# Editing a minibinder against a bacterial IS200-like transposase domain

The starting design is a helical minibinder of 64 residues, set against a bacterial transposase IS200-like domain-containing protein.

Target sequence: MELPRRKPNRLPNYDYSQAGYYFITLCTKDKQPLFWQPSVGADIIRPPQGIQLSSIGRVVDEAIRAIPAHYPNVALDKFVVMPNHIHLILALAEPDGRIISAPTKPLSTVIGSMKRAAAKRAGIPLWQKSFHDHVIRGEADYRRIWNYIDANPRKWREDCYYV

Starting binder: MRTKSQKKFERILRAVLAINRKSGFSKRLFRHFARIFERQFLRIFGGSDEEFFEKIFEEVLKEL

In silico complex, binder last:
């Protein structure tokens, strides 16, 4: 199973308009730790239930949660907003039963729309270009990814995005 | 007989079933994603169709 890296890497031969389950990572421009409230001395260990989002972090959280309203064929599963990046599990299903059966909107379109909405409300150049994605392959892969996301806040100091 | 939103929900669940079969996911994982879609549909299109969405859910499950 591939866990996310700092540098986004898309599968060159995979059609990302396909229905499927995806693990997505987005990072802030220059890894700026914008999404959590500032901590005193930067040594505060955050418990799993004690994440306190900054105003920009709340904007991002809302944009993530809005994805299904804009794309009813996209399910939002587990996600986390970390200080300088986010992880999402998304399920992309086929379009509705309309006679002209278009493919599911590409993952890049879904993610791009969310990124733009968040950046507009934040009023700053928020995001590193591109994003990292991983096609979830089977239940063991899903469980590993789910557990990784769940543990991410308490393992923040060990994270490859830690600054 | 089914409304446009009900037909759309059914097609989404069948797409989830197809993904599940191609990917080798368990019935438990299918139910997991199908329930996420159901909750989202109830939120987006209104809760008055809950009984109908549950009926569609059961029909698609029979194909597992």

The binder's first helix lies against target loops around A19 and A93. Its second crosses the strands bearing target Y21, A75, D77 and A91, and the connecting loop sits beside target residues 136 to 139. All complexes here are modelled, so structures and binding outcomes alike are predictions, not measurements.

## Step 1: I36->L

Binder I36, in the second helix, rests against target A75 and D77. The edit I36->L is predicted to favor binding and is kept. Leucine touches the same residues, so the contacts do not explain the gain, though its shape may suit the helix and this surface better.

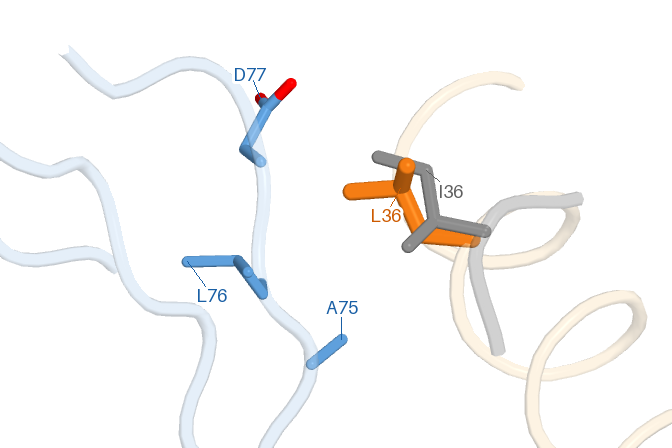
I36->L beside target A75, L76 and D77, with the old side chain gray, the new one orange and target residues blue. The close-ups each come from a single predicted structure, whose polar contacts are dashed; only those that persist from model to model count as bonds in the text.

## Step 2: F25->L

F25, in the binder's loop, lies against target Y21, I136, R137 and G138. With F25->L, the modelled association seems to deteriorate, and F25 stays. Leucine reaches only Y21 and G138, suggesting that the broader ring is needed to span this patch.

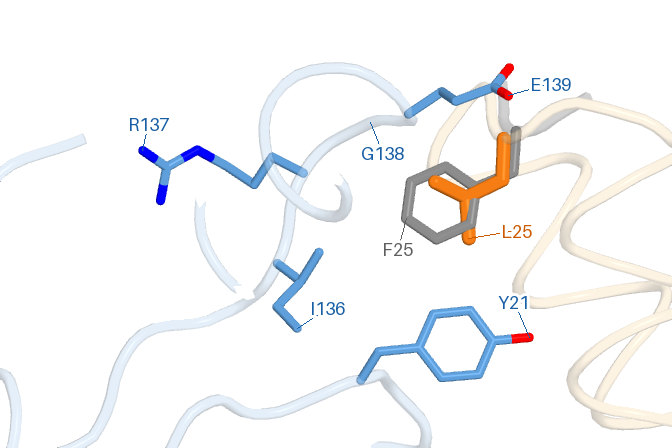
F25->L with target Y21 and residues 136 to 139.

## Step 3: I19->E

I19, in the binder's first helix, covers target A19, G20 and Y21. The edit I19->E is predicted to be strongly detrimental and is dropped. Glutamate keeps those neighbors, and binder R11 gains a salt bridge to target D96. The likely cost is burying a charge against a largely nonpolar surface.

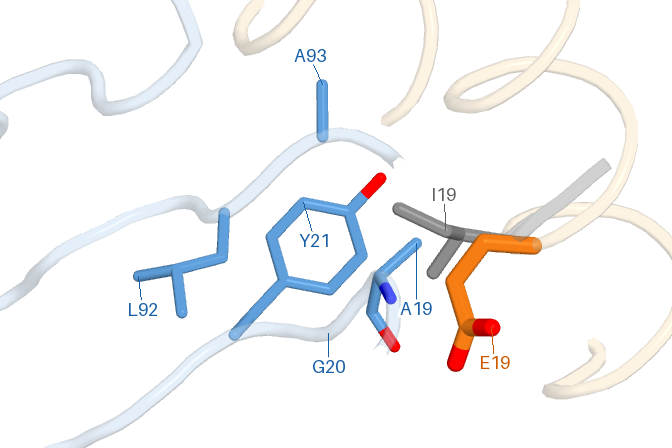
I19->E with target A19, G20, Y21, L92 and A93.

## Step 4: F33->M

F33, in the binder's second helix, contacts target Y21, A91 and Y142. The F33->M variant is expected to bind less tightly than the best design so far, so F33 remains.

Methionine adds a contact with target G20 and a backbone hydrogen bond to Y21, but loses Y142. Binder L29 also takes over from I19 in touching Y21. A rigid ring probably fills the space between the target's tyrosines better than a flexible chain.

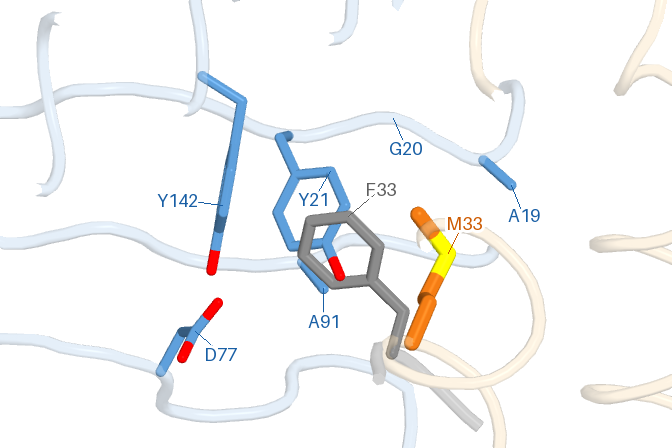
F33->M among target residues including Y21, A91 and Y142.

## Step 5: F25->Y and H32->V

Binder F25 sits against target Y21 and residues 136 to 138, while binder H32 hydrogen bonds to target D77 and Y142. Together, F25->Y and H32->V are predicted to disfavor binding strongly, and neither is kept.

The model cannot place this variant reliably, so its contacts are unknown. Valine cannot make histidine's hydrogen bonds, and tyrosine's hydroxyl may be hard to accommodate, but either edit could be responsible.

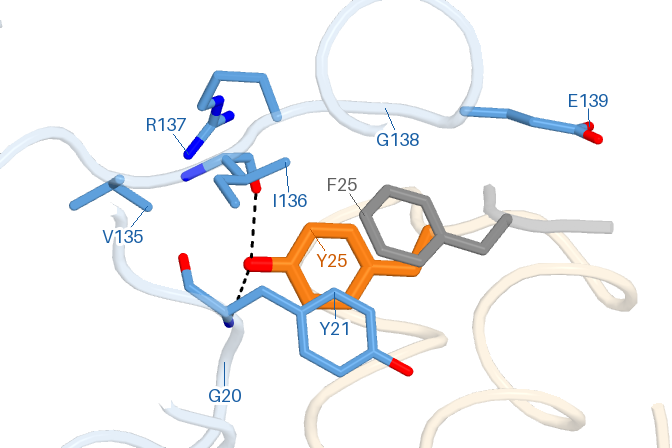
F25->Y with target G20, Y21 and residues 135 to 139.

## Step 6: L29->I

L29, early in the binder's second helix, leans on target E139 and Y142. With L29->I, the predicted association seems to improve, and the edit is carried forward. Isoleucine keeps both partners, while binder F33 now also touches target D77 and I89. The altered branching may let that ring settle more snugly.

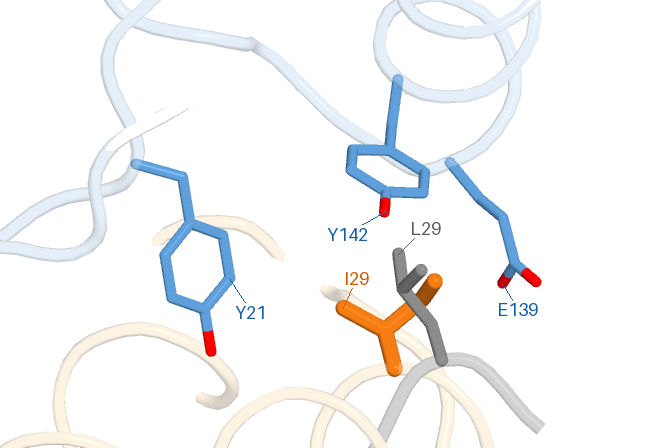
L29->I with target Y21, E139 and Y142.

## Step 7: S23->Y and R28->E

Binder S23, ending the first helix, only grazes target G138. Binder R28, salt-bridged to target E139 in the starting model, now has no stable contact. Applied together, S23->Y and R28->E are predicted to be beneficial, and both join the best design so far.

Y23 lies against target V135 and R137, whereas E28 brings a negative charge close to E139. The tyrosine's added surface is a plausible source of the gain, but neither edit is tested alone.

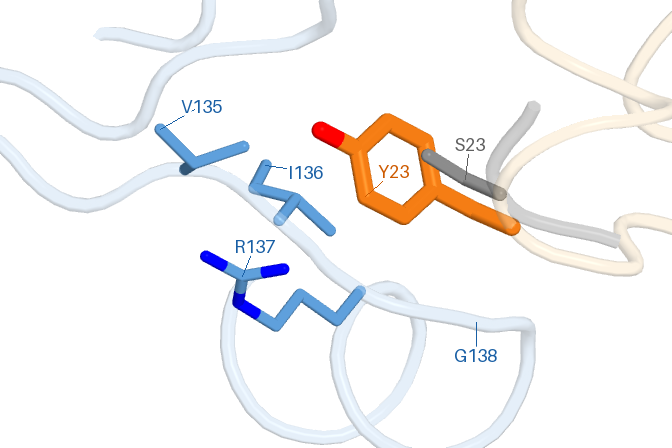
S23->Y with target V135, I136, R137 and G138.

## Step 8: Q40->N

Binder Q40, in the second helix, touches target P68 and hydrogen bonds to the backbone of P72 and V74. The Q40->N variant is expected to bind about as well as the best design so far, which keeps Q40. The shorter amide retains only the V74 bond, suggesting that the other contacts add little.

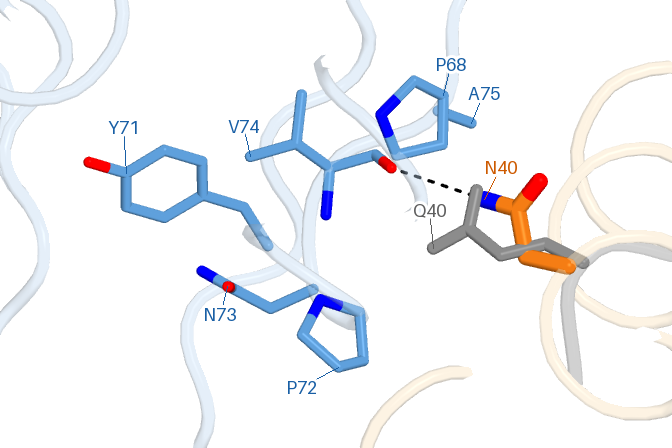
Q40->N with target P68 and residues 71 to 75.

## Step 9: L36->E

Binder L36 rests on target A75 and D77. The edit L36->E is predicted to disfavor binding and is discarded. Glutamate merely brushes target A75 and L76, although binder I29 gains contact with target Y21. Lost nonpolar packing and repulsion from D77 are both plausible causes.

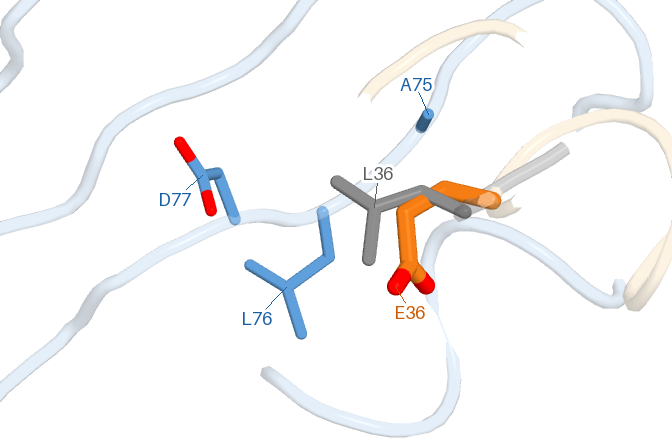
L36->E with target A75, L76 and D77.

## Step 10: S5->A and F45->Y

Neither binder S5, in the first helix, nor F45, in the second, has a lasting target contact. With S5->A and F45->Y, the modelled association seems to hold, and neither is adopted. A5 stays clear and Y45 only skims target P72, probably too lightly to matter.

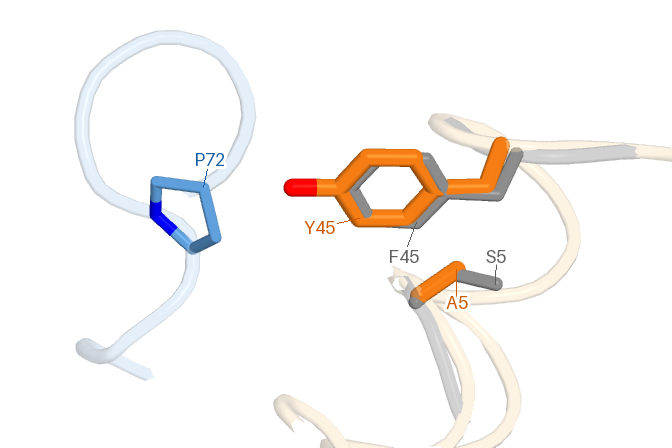
F45->Y and S5->A, with target P72 and the old binder laid onto the new pose.

## Step 11: S5->A

Binder S5, which lies off the interface, is now edited alone. S5->A is predicted to be neutral and is not retained. Alanine makes no stable contact either. Taken with step 10, this suggests that F45->Y also has little effect.

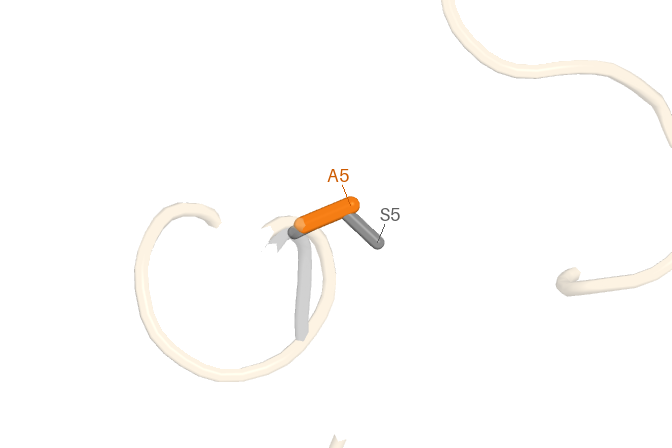
S5->A, with no target residue close enough to be drawn.

## Step 12: I12->V and E51->D

Binder I12, in the first helix, touches target N73 and A93; E51, in the third, has no steady partner. The variant with I12->V and E51->D is expected to match the best design so far, which stays unchanged. V12 keeps A93 but loses N73, and D51 remains uninvolved, so the N73 contact appears dispensable.

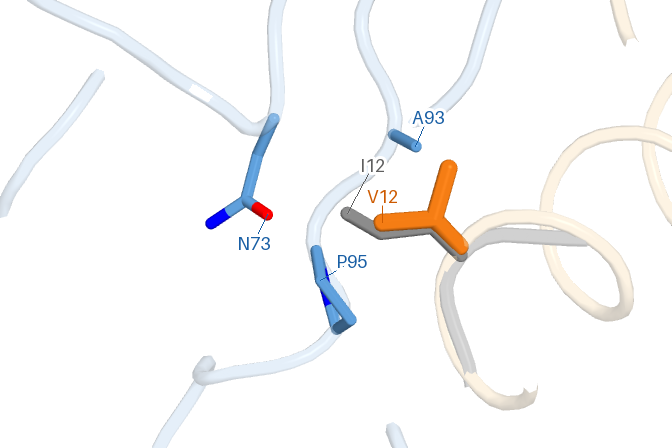
I12->V with target N73, A93 and P95, the old binder laid onto the new pose.

## Step 13: R35->K

Binder R35 sits in the second helix without consistently touching the target. R35->K has a neutral predicted influence on binding and is left out. Lysine preserves the charge and likewise finds no partner, which probably explains the result.

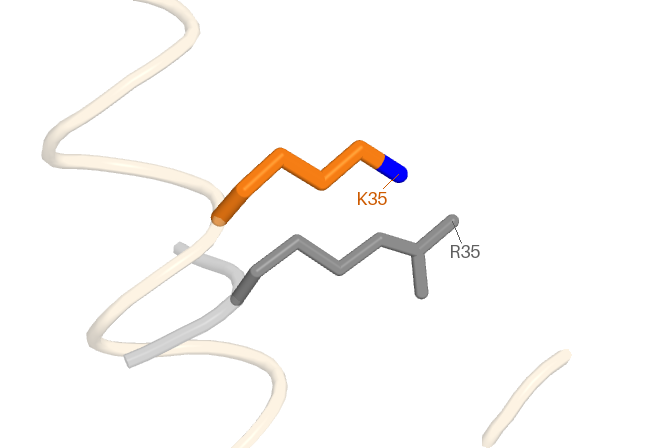
R35->K, with no target residue near enough to be shown.

## Step 14: I29->H and Q40->W

Binder I29 contacts target E139 and Y142, while Q40 touches target P68 and bonds to the backbone of P72 and V74. With I29->H and Q40->W, the predicted association seems to deteriorate, and both are set aside.

H29 keeps its neighbors and adds a hydrogen bond to E139. W40 lies against target P68 and A69, trading the earlier backbone bonds for one to P68. Binder I44 loses target P72, and E28 moves away from E139. The bulky tryptophan may displace the helix, or histidine may be too polar; the pair cannot separate these explanations.

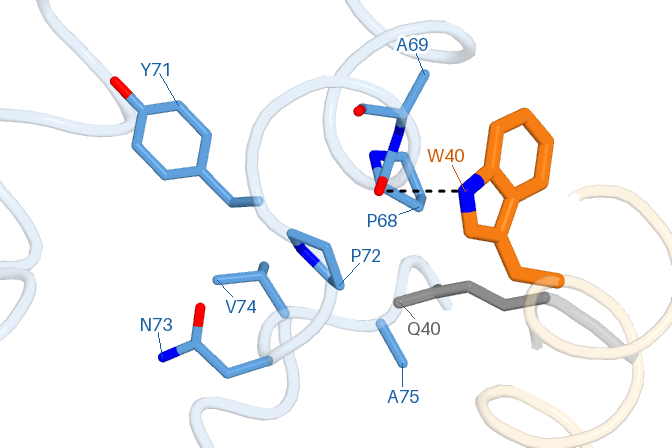
Q40->W with target P68, A69 and residues 71 to 75.

## Step 15: I29->V and F37->L

Binder I29 meets target E139 and Y142, and F37, in the same helix, spreads over target N73, V74, A75, A91 and A93. Applied together, I29->V and F37->L are predicted to be strongly detrimental and are dropped.

V29 retains only Y142, and L37 only A75. Binder A15 and F41 lose target A93 and P72 respectively, E28 leaves E139, and K8 picks up target I99. Shrinking both side chains probably loosens the interface, though neither can be blamed alone.

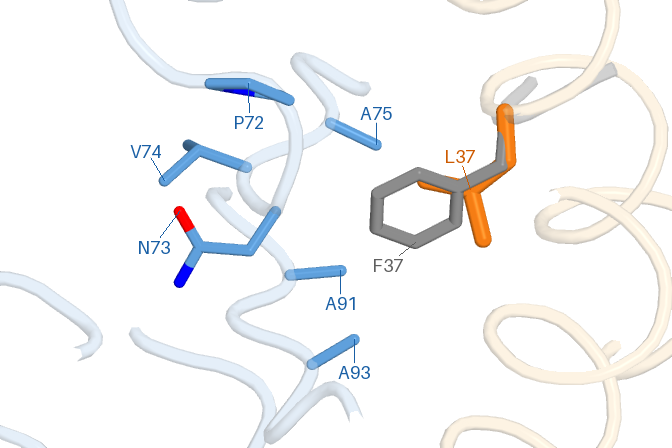
F37->L with target residues 72 to 75, A91 and A93.

## Step 16: E38->Q

Binder E38, in the second helix, has no persistent target contact. The E38->Q variant is expected to bind as well as the best design so far, and E38 stays. Glutamine also makes no contact, so this charge seems unimportant to the interface.

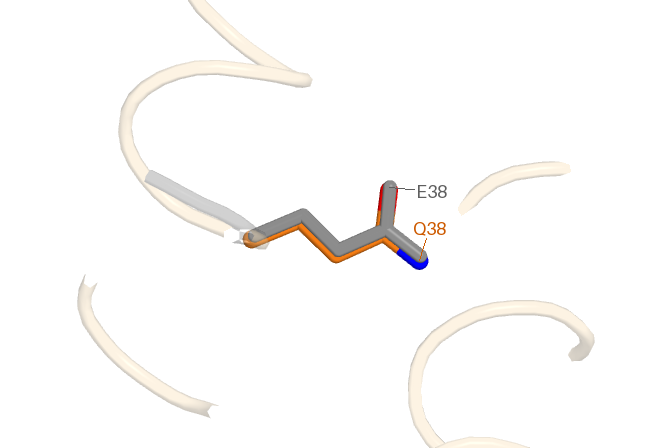
E38->Q, with no target residue close enough to appear.

## The final design and what the target asks of a binder

The best design overall comes from step 7 and carries S23->Y, R28->E, L29->I and I36->L. Its interface is modelled with confidence, and it is predicted to bind far better than the start.

Final binder: MRTKSQKKFERILRAVLAINRKYGFSKEIFRHFARLFERQFLRIFGGSDEEFFEKIFEEVLKEL

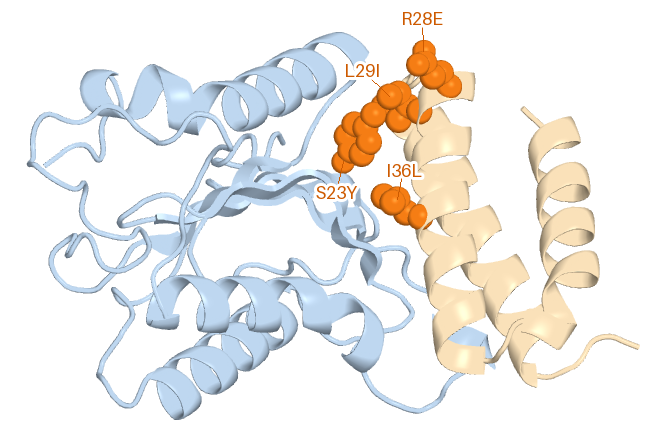
The whole final complex, target pale blue and binder pale orange, with side chains that differ from the start as orange spheres.

The predictions favor a nonpolar binder face: isoleucine at 19 over target A19 to Y21, phenylalanines at 25 and 33 around target Y21, isoleucine at 29 against Y142, and leucine at 36 over A75. Paired edits give less certain support to F37 over target A75 and A91, H32 bonding to target D77 and Y142, and Y23, accompanied by E28, reaching target V135 and R137.

Either amide serves at binder position 40, bonding to the target's V74 backbone, and the edits tried at 5, 12, 35, 38, 45 and 51 appear tolerated. The predictions argue against placing a negative charge at 19 or 36, and against replacing the interface phenylalanines with smaller or more flexible side chains.